Designing a minibinder for a Halobacillus lipoprotein

The binder covers a surface of helices, loops and strands on a cystatin-like fold lipoprotein from an unclassified Halobacillus, where charged and polar side chains lie among hydrophobic ones.

The target sequence: MKKWLVLVLLGALALGACSPSYDQEIEEVIEKENKSLQEPGVKKDIETLEREDAQIAVYEDGKYIKIAYMIRSDHEADSLYESSDNGYEINASNDLKKQLNSMEPDYTENMEDS

The starting design, a minibinder with two helices: SREELRSTLLDTDMNLHQILFSNLNKLARTASEIAATSDGARLKELRAAYAMYQERIKETRRMTDEVNAMIDEVEQ

This is the structural model for those sequences.
């Protein structure tokens, strides 16, 4: 095999491998939201939240993750998670949720077409 | 309006359950640290934190009961 062909293959692999991924972070947030949903007495119409049913936005290189989903047929939940040394934790600040809505996310998933 | 109040109560209900779960996790982590620690001064601090998280959980459950009763009344 020619040396230049090996360099092209390595270059192509490096380009494909450089894409950022938030999969682990998003899965942690979805798992934690589901643990909260399983608490007795939550007012909900769903048994579990599936990742494909959540609108997801990641901000500031994973520092913040917002999820939005229909917790009841007539009510949308909007949850904000913040990264810490112990993983993602809920942040109940409505002001921060509104501020993030006006910012450009680093990654989005399942966003509704307008 | 009644619909705005209902929406606010449903948001509050979910927020309280998220806070409850967060403190249950902190309680579990503190219990694990107590089990792994032999230093008496550290154990005293960890047991105080454990009691604090227990009180937060108790208060959060009380608030959840109140919010749930308000939702039931509004949806009546």
């Amino acid at each position: 095999m020619k040396k230049w062909l090996v360099l092209v293959l390595l270059g192509a692999l490096a380009l494909g491998a450089c894409s950022p991924s938030y999969d682990q972070e998003i899965e942690e947030v979805i798992e934690k939201e589901n643990k909260s949903l399983q608490e007795p007495g939550v007012k909900k119409d769903i048994e579990t939240l599936e990742r494909e049913d959540a609108q997801i936005a990641v901000y500031e290189d994973g520092k913040y993750i917002k999820i939005a989903y229909m917790i009841r047929s007539d009510h949308e939940a909007d949850s904000l998670y913040e990264s810490s040394d112990n993983g993602y934790e809920i942040n109940a600040s409505n002001d921060l949720k509104k501020q993030l809505n006006s910012m450009e996310p680093d990654y989005t998933e399942n966003m509704e077409d307008s | 309006s009644r619909e705005e109040l209902r929406s606010t109560l449903l948001d509050t209900d979910m927020n309280l359950h998220q806070i409850l779960f967060s403190n249950l996790n902190k309680l579990a982590r503190t219990a694990s640290e107590i089990a792994a620690t032999s230093d008496g001064a550290r154990l005293k601090e960890l047991r105080a934190a454990y009691a604090m998280y227990q009180e937060r959980i108790k208060e959060t459950r009380r608030m959840t009961d109140e919010v749930n009763a308000m939702i039931d009344e509004v949806e009546q």

All structures and changes in binding described here are computed predictions, not laboratory observations. Residues belong to the binder unless marked as the target's.

1. What does phenylalanine in place of Gln18 do? This first-helix glutamine hydrogen-bonds to target Glu33 and Ser79 and rests against target Ile90. The variant ranks far worse than the starting design, and its position on the target is uncertain. A bulky ring that cannot make those hydrogen bonds probably suits this partly polar site poorly.

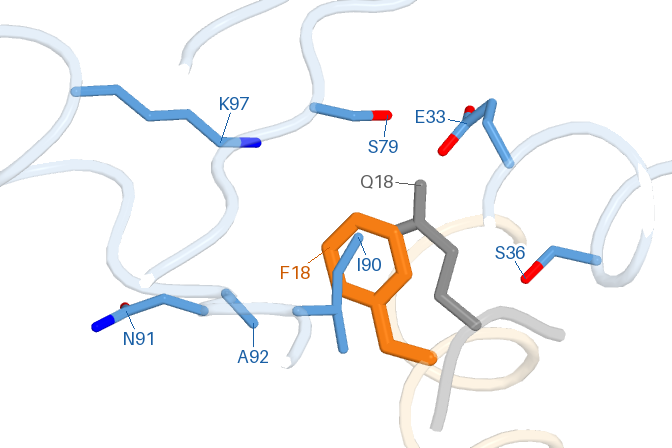
Phenylalanine (orange) in place of Gln18 (gray), with target residues including Glu33, Ser79 and Ile90 in blue. In every panel, a dashed line is a polar contact in that particular model; only those that persist from model to model count as bonds in the text.

2. How does glutamine in place of Asn68 fare? The asparagine, on the second helix, lies against target Lys43. The ranking is about the same, so the starting design stays. The longer amide keeps that contact and hydrogen-bonds to the backbone of target Gly41, for no evident gain.

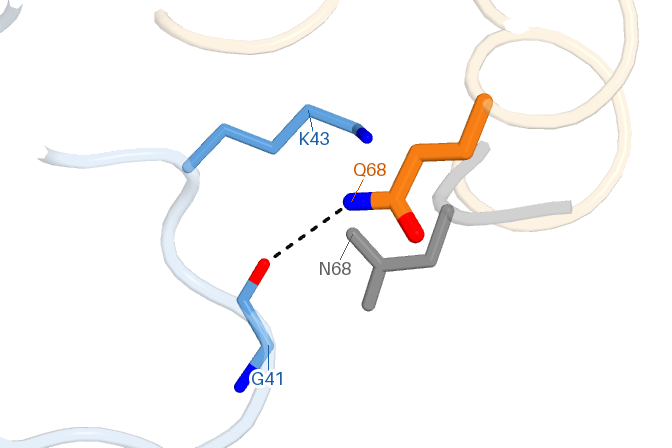
Glutamine in place of Asn68, beside target Gly41 and Lys43.

3. What about threonine in place of Ile71? This second-helix isoleucine also leans on target Lys43. The change is predicted to destabilize the complex greatly, and no reliable arrangement emerges. Smaller and more polar, threonine may cover the lysine's hydrocarbon stem less well.

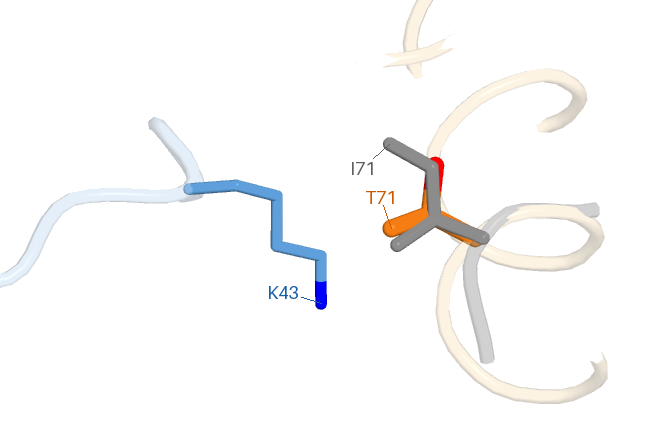
Threonine in place of Ile71, overlaid on the earlier pose beside target Lys43.

4. What happens with histidine in place of Asp72? The aspartate forms a salt bridge from the second helix to target Lys43. This design ranks worse. Histidine finds no lasting partner, and binder Ile71 loses touch with the lysine, although Asn68 gains a hydrogen bond to it. The missing negative charge is the likely cost.

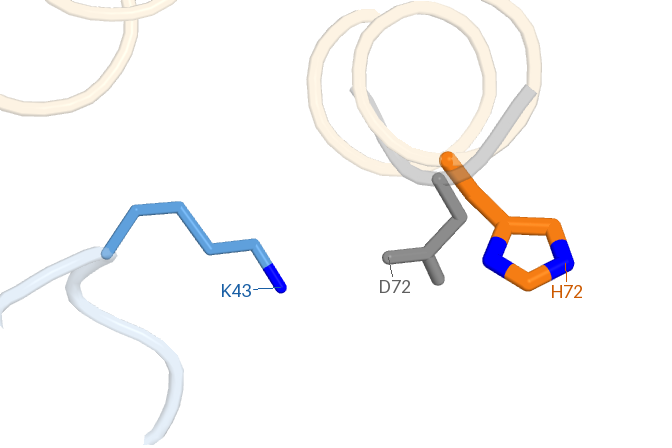
Histidine in place of Asp72, with target Lys43.

5. How do phenylalanine in place of Leu10 and arginine in place of Glu75 fare together? Leu10, on the first helix, nestles among target Lys43, Arg72 and His75, while Glu75, on the second, forms a salt bridge with that arginine. The pair ranks far worse, with no dependable bound structure. Crowding by the ring or repulsion between arginines could be responsible.

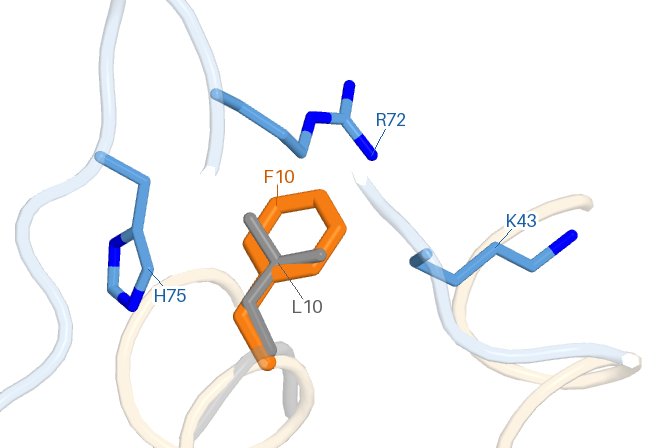
Phenylalanine in place of Leu10, overlaid on the earlier pose with target Lys43, Arg72 and His75.

6. And glutamine in place of Leu10, with asparagine in place of Glu75? The same packing and salt bridge around target Arg72 are involved. These changes are predicted to destabilize the complex severely, leaving the binder's placement unclear. Losing either a hydrophobic side chain or a negative charge might explain it.

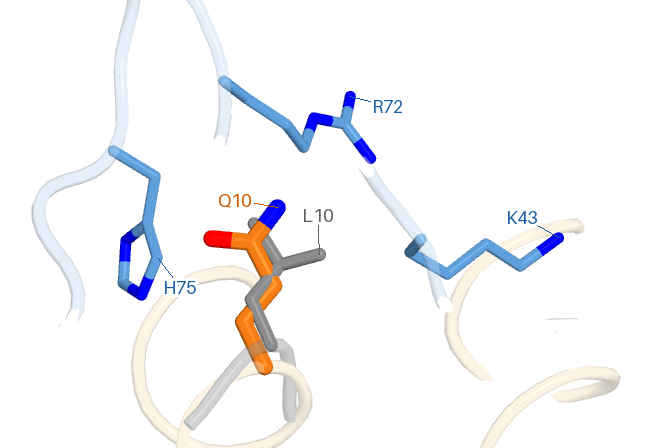
Glutamine in place of Leu10, set on the earlier pose with target Lys43, Arg72 and His75.

7. What comes of glutamine in place of Asp13 and phenylalanine in place of Leu24, both on the first helix? Asp13 touches target Lys43 and hydrogen-bonds to its backbone, while Leu24 only grazes target Glu39. The variant ranks far better and becomes the best design so far, carrying both changes forward. Gln13 keeps the aspartate's contacts and adds target Val42, and Phe24 remains peripheral. Nearby, Asn15 gains a hydrogen bond to the backbone of target Ala92, His17 switches its backbone partner from target Pro40 to Ser36, and Met14 trades target Ser36 and Leu37 for Ala77. The helix may be seated more favorably, but neither change can be credited alone.

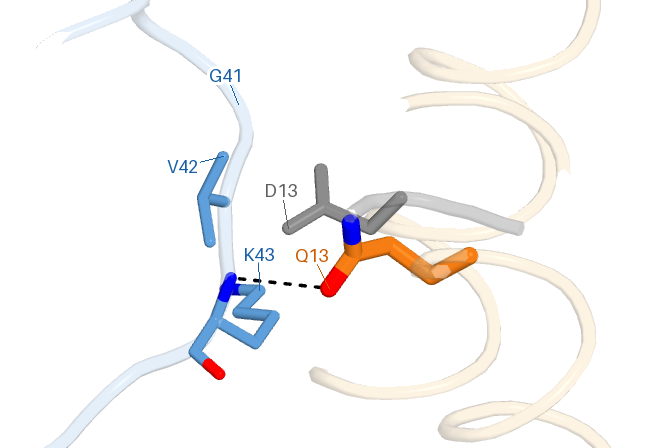
Glutamine in place of Asp13, beside target Gly41, Val42 and Lys43.

8. What about glutamate in place of Asp11 and methionine in place of Phe24? Asp11, on the first helix, hydrogen-bonds to target His75, and Phe24 brushes target Glu39. The result ranks far worse than the best design so far and cannot be placed reliably. The longer acid may misalign the hydrogen bond, though this step does not separate the changes.

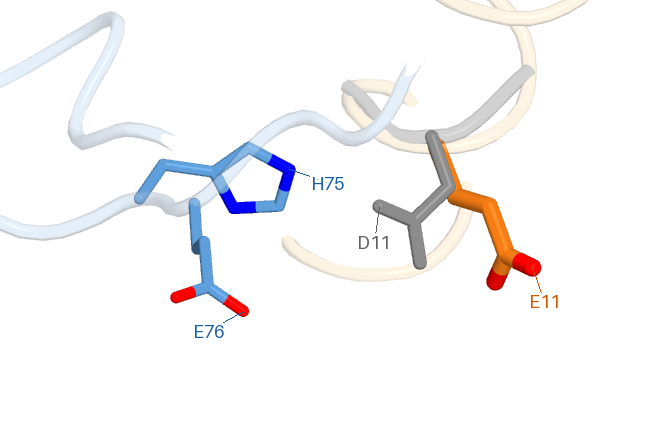
Glutamate in place of Asp11, overlaid on the earlier pose with target His75 and Glu76.

9. What does phenylalanine in place of Met14 do? This first-helix methionine sits against target Ile71 and Ala77. The change is predicted to destabilize the complex greatly. The ring touches target Glu33, Ser36, Leu37, Val42 and Ile71, and contacts appear farther along the helix, but Asn15 and His17 lose their hydrogen bonds to the target's backbone. Its rigid bulk may shift the helix out of position.

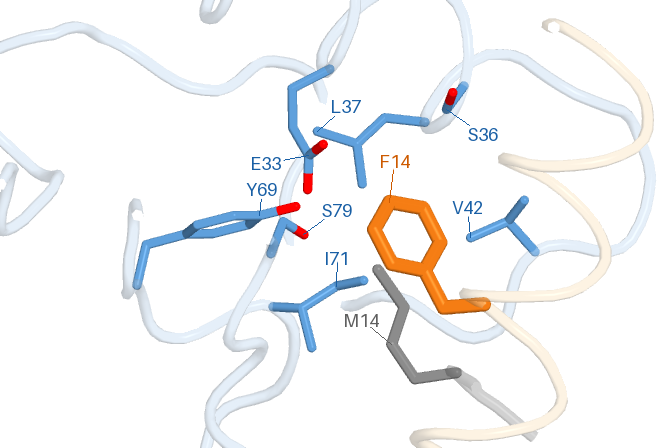
Phenylalanine in place of Met14, among target Glu33, Ser36, Leu37, Val42 and Ile71.

10. How does tyrosine in place of Phe24 compare? The phenylalanine makes only glancing contact with target Glu39. Predicted stability is essentially unchanged, and Phe24 stays. Tyrosine is just as peripheral, so its hydroxyl probably has little to do.

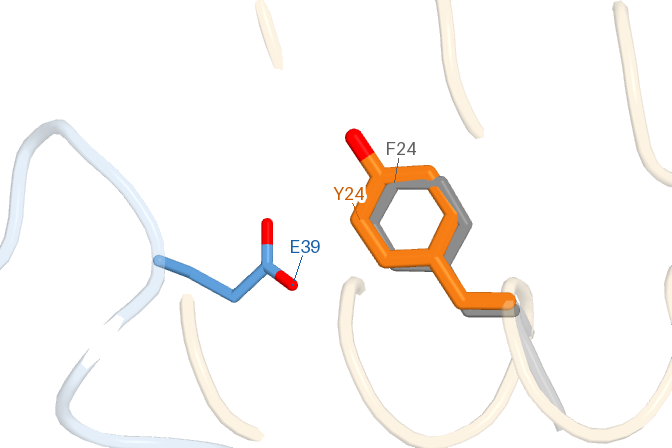
Tyrosine in place of Phe24, near target Glu39.

11. What follows from aspartate in place of Ser7 and arginine in place of Leu10? Ser7, on the first helix, scarcely reaches target His75, while Leu10 lies among target Lys43, Arg72 and His75. The design ranks far worse, with no trustworthy binding geometry. Arginine may be repelled by these basic neighbors, although the aspartate could also contribute.

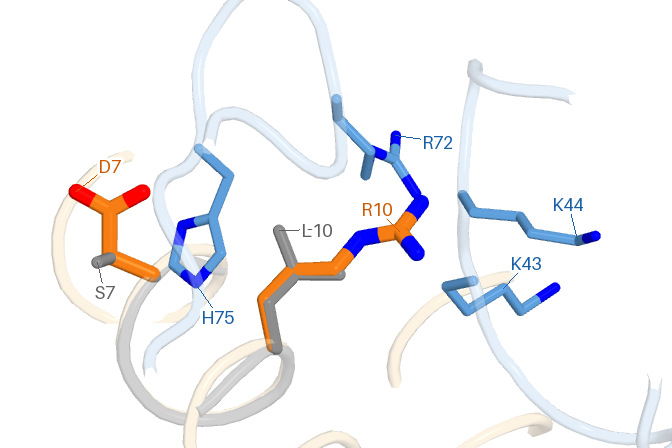
Aspartate in place of Ser7 and arginine in place of Leu10, on the earlier pose with target Lys43, Lys44, Arg72 and His75.

12. What happens with tyrosine in place of both Leu10 and His17? Leu10 occupies that same basic patch, while His17, on the first helix, hydrogen-bonds to the side chain and backbone of target Ser36 and touches target Glu39 and Val42. Together the changes are predicted to destabilize the complex sharply, and the new contacts are uncertain. Either tyrosine could be too large for its site.

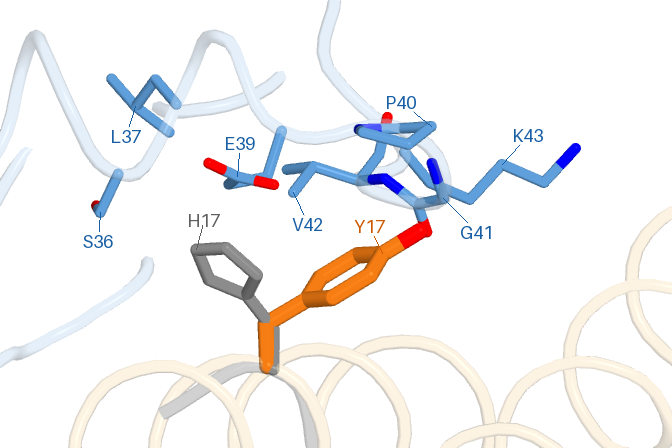
Tyrosine in place of His17, overlaid on the earlier pose near target Ser36, Glu39 and Val42.

13. How about glutamate in place of Asp11 with glutamine in place of Glu75? The original residues make a hydrogen bond to target His75 and a salt bridge to target Arg72, respectively. This combination ranks far worse and yields no convincing bound arrangement. Lengthening one acid and neutralizing the other may disturb both links.

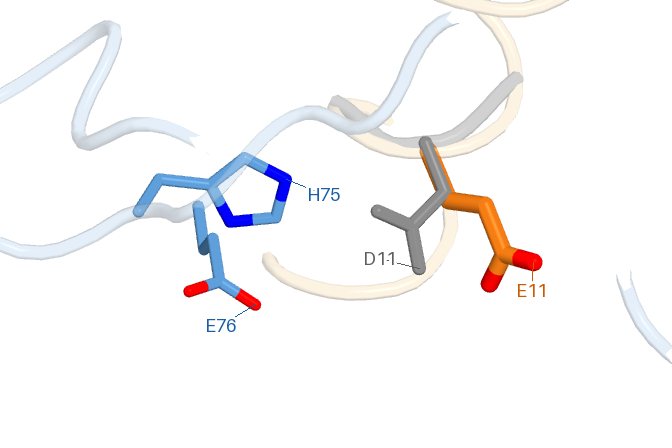
Glutamate in place of Asp11, set on the earlier pose beside target His75 and Glu76.

14. What does alanine in place of Asp11 do on its own? The aspartate's partner is again target His75. This single change is predicted to destabilize the complex greatly, leaving the binder's position unresolved. Alanine's side chain cannot hydrogen-bond, which suggests that this link matters. The glutamate variants hint that reach matters too, though each carries another change.

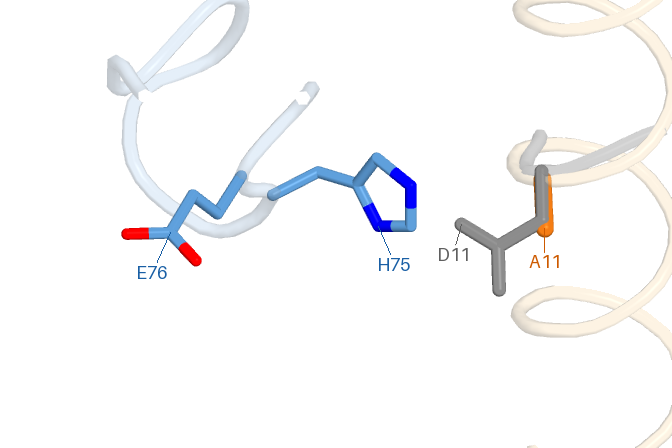
Alanine in place of Asp11, overlaid on the earlier pose with target His75 and Glu76.

15. How does methionine in place of Phe21 fare? This first-helix ring rests on target Lys32, Ser36 and Ile90. The variant ranks better and becomes the best design so far. Met21 lies against target Ser36 and Glu39. Elsewhere, Leu20 meets target Glu39, Arg61 forms a salt bridge with it, and Asn25 touches target Glu89. A slimmer, flexible side chain may let these residues settle closer.

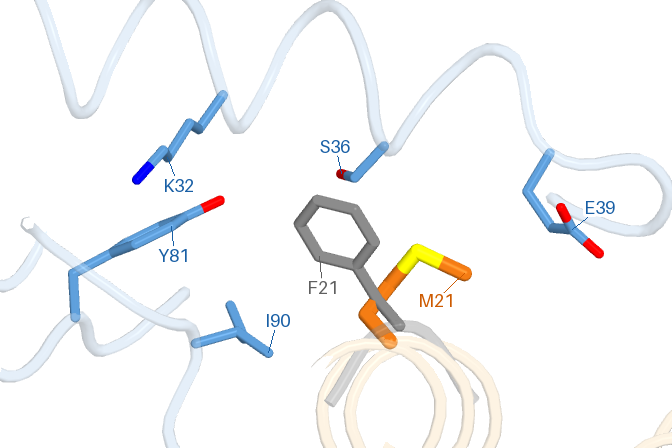
Methionine in place of Phe21, with target Lys32, Ser36, Glu39 and Ile90.

16. What about glutamate in place of Gln18? The glutamine now hydrogen-bonds to target Ser79, Lys97 and the backbone of target Asp78, and touches target Ile90 and Ala92. The change ranks worse and is not kept. Glutamate retains the packing and forms a salt bridge with target Lys97, but the other hydrogen bonds disappear, as does some packing by Met14, His17 and Leu20. The site probably favors an amide, which can donate hydrogen bonds as well as accept them.

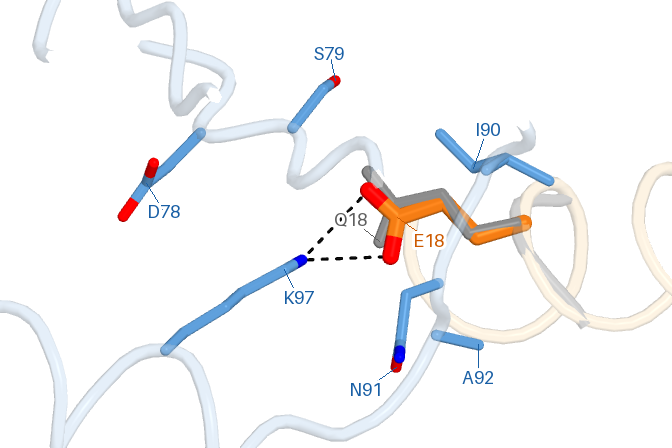
Glutamate in place of Gln18, with target Asp78, Ser79, Ile90, Ala92 and Lys97.

The best design overall comes from step 15 and ranks far better than the start, with a confidently predicted interface. It carries glutamine in place of Asp13, methionine in place of Phe21 and phenylalanine in place of Leu24.

Its sequence: SREELRSTLLDTQMNLHQILMSNFNKLARTASEIAATSDGARLKELRAAYAMYQERIKETRRMTDEVNAMIDEVEQ

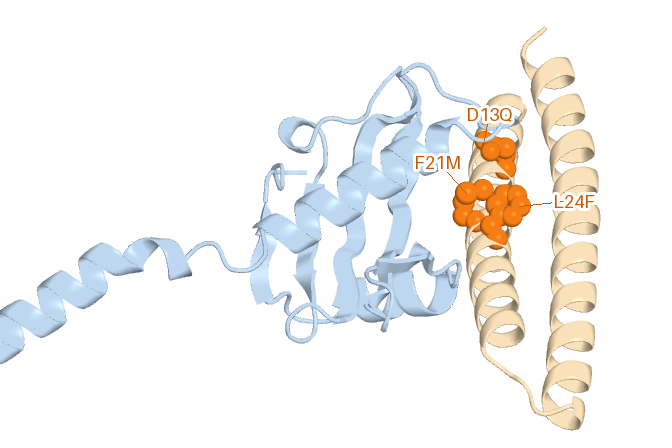
The final complex, with the target pale blue, the binder pale orange and side chains that differ from the start as orange spheres.

What does this target want from a binder? The predictions favor an interface carried mainly by the first helix, with aspartate at 11 for target His75, glutamine at 18 for the polar site around target Ser79, and flexible methionines at 14 and 21. Leucine at 10, glutamine at 13 and histidine at 17 also appear suitable, though the evidence comes only from paired changes. Peripheral position 24 accepts phenylalanine or tyrosine.

On the second helix, the predictions favor hydrophobic Ile71 and acidic Asp72 against target Lys43, with either amide at 68. Salt bridges from Arg61 to target Glu39 and from Glu75 to target Arg72 may help, but neither is tested alone.

The predictions argue against phenylalanine at 14 or 18, glutamate at 18, alanine at 11, threonine at 71 and histidine at 72, and more tentatively against aromatic or polar replacements at 10. They favor side chains that fit while preserving nearby hydrogen bonds over those that simply touch more of the target.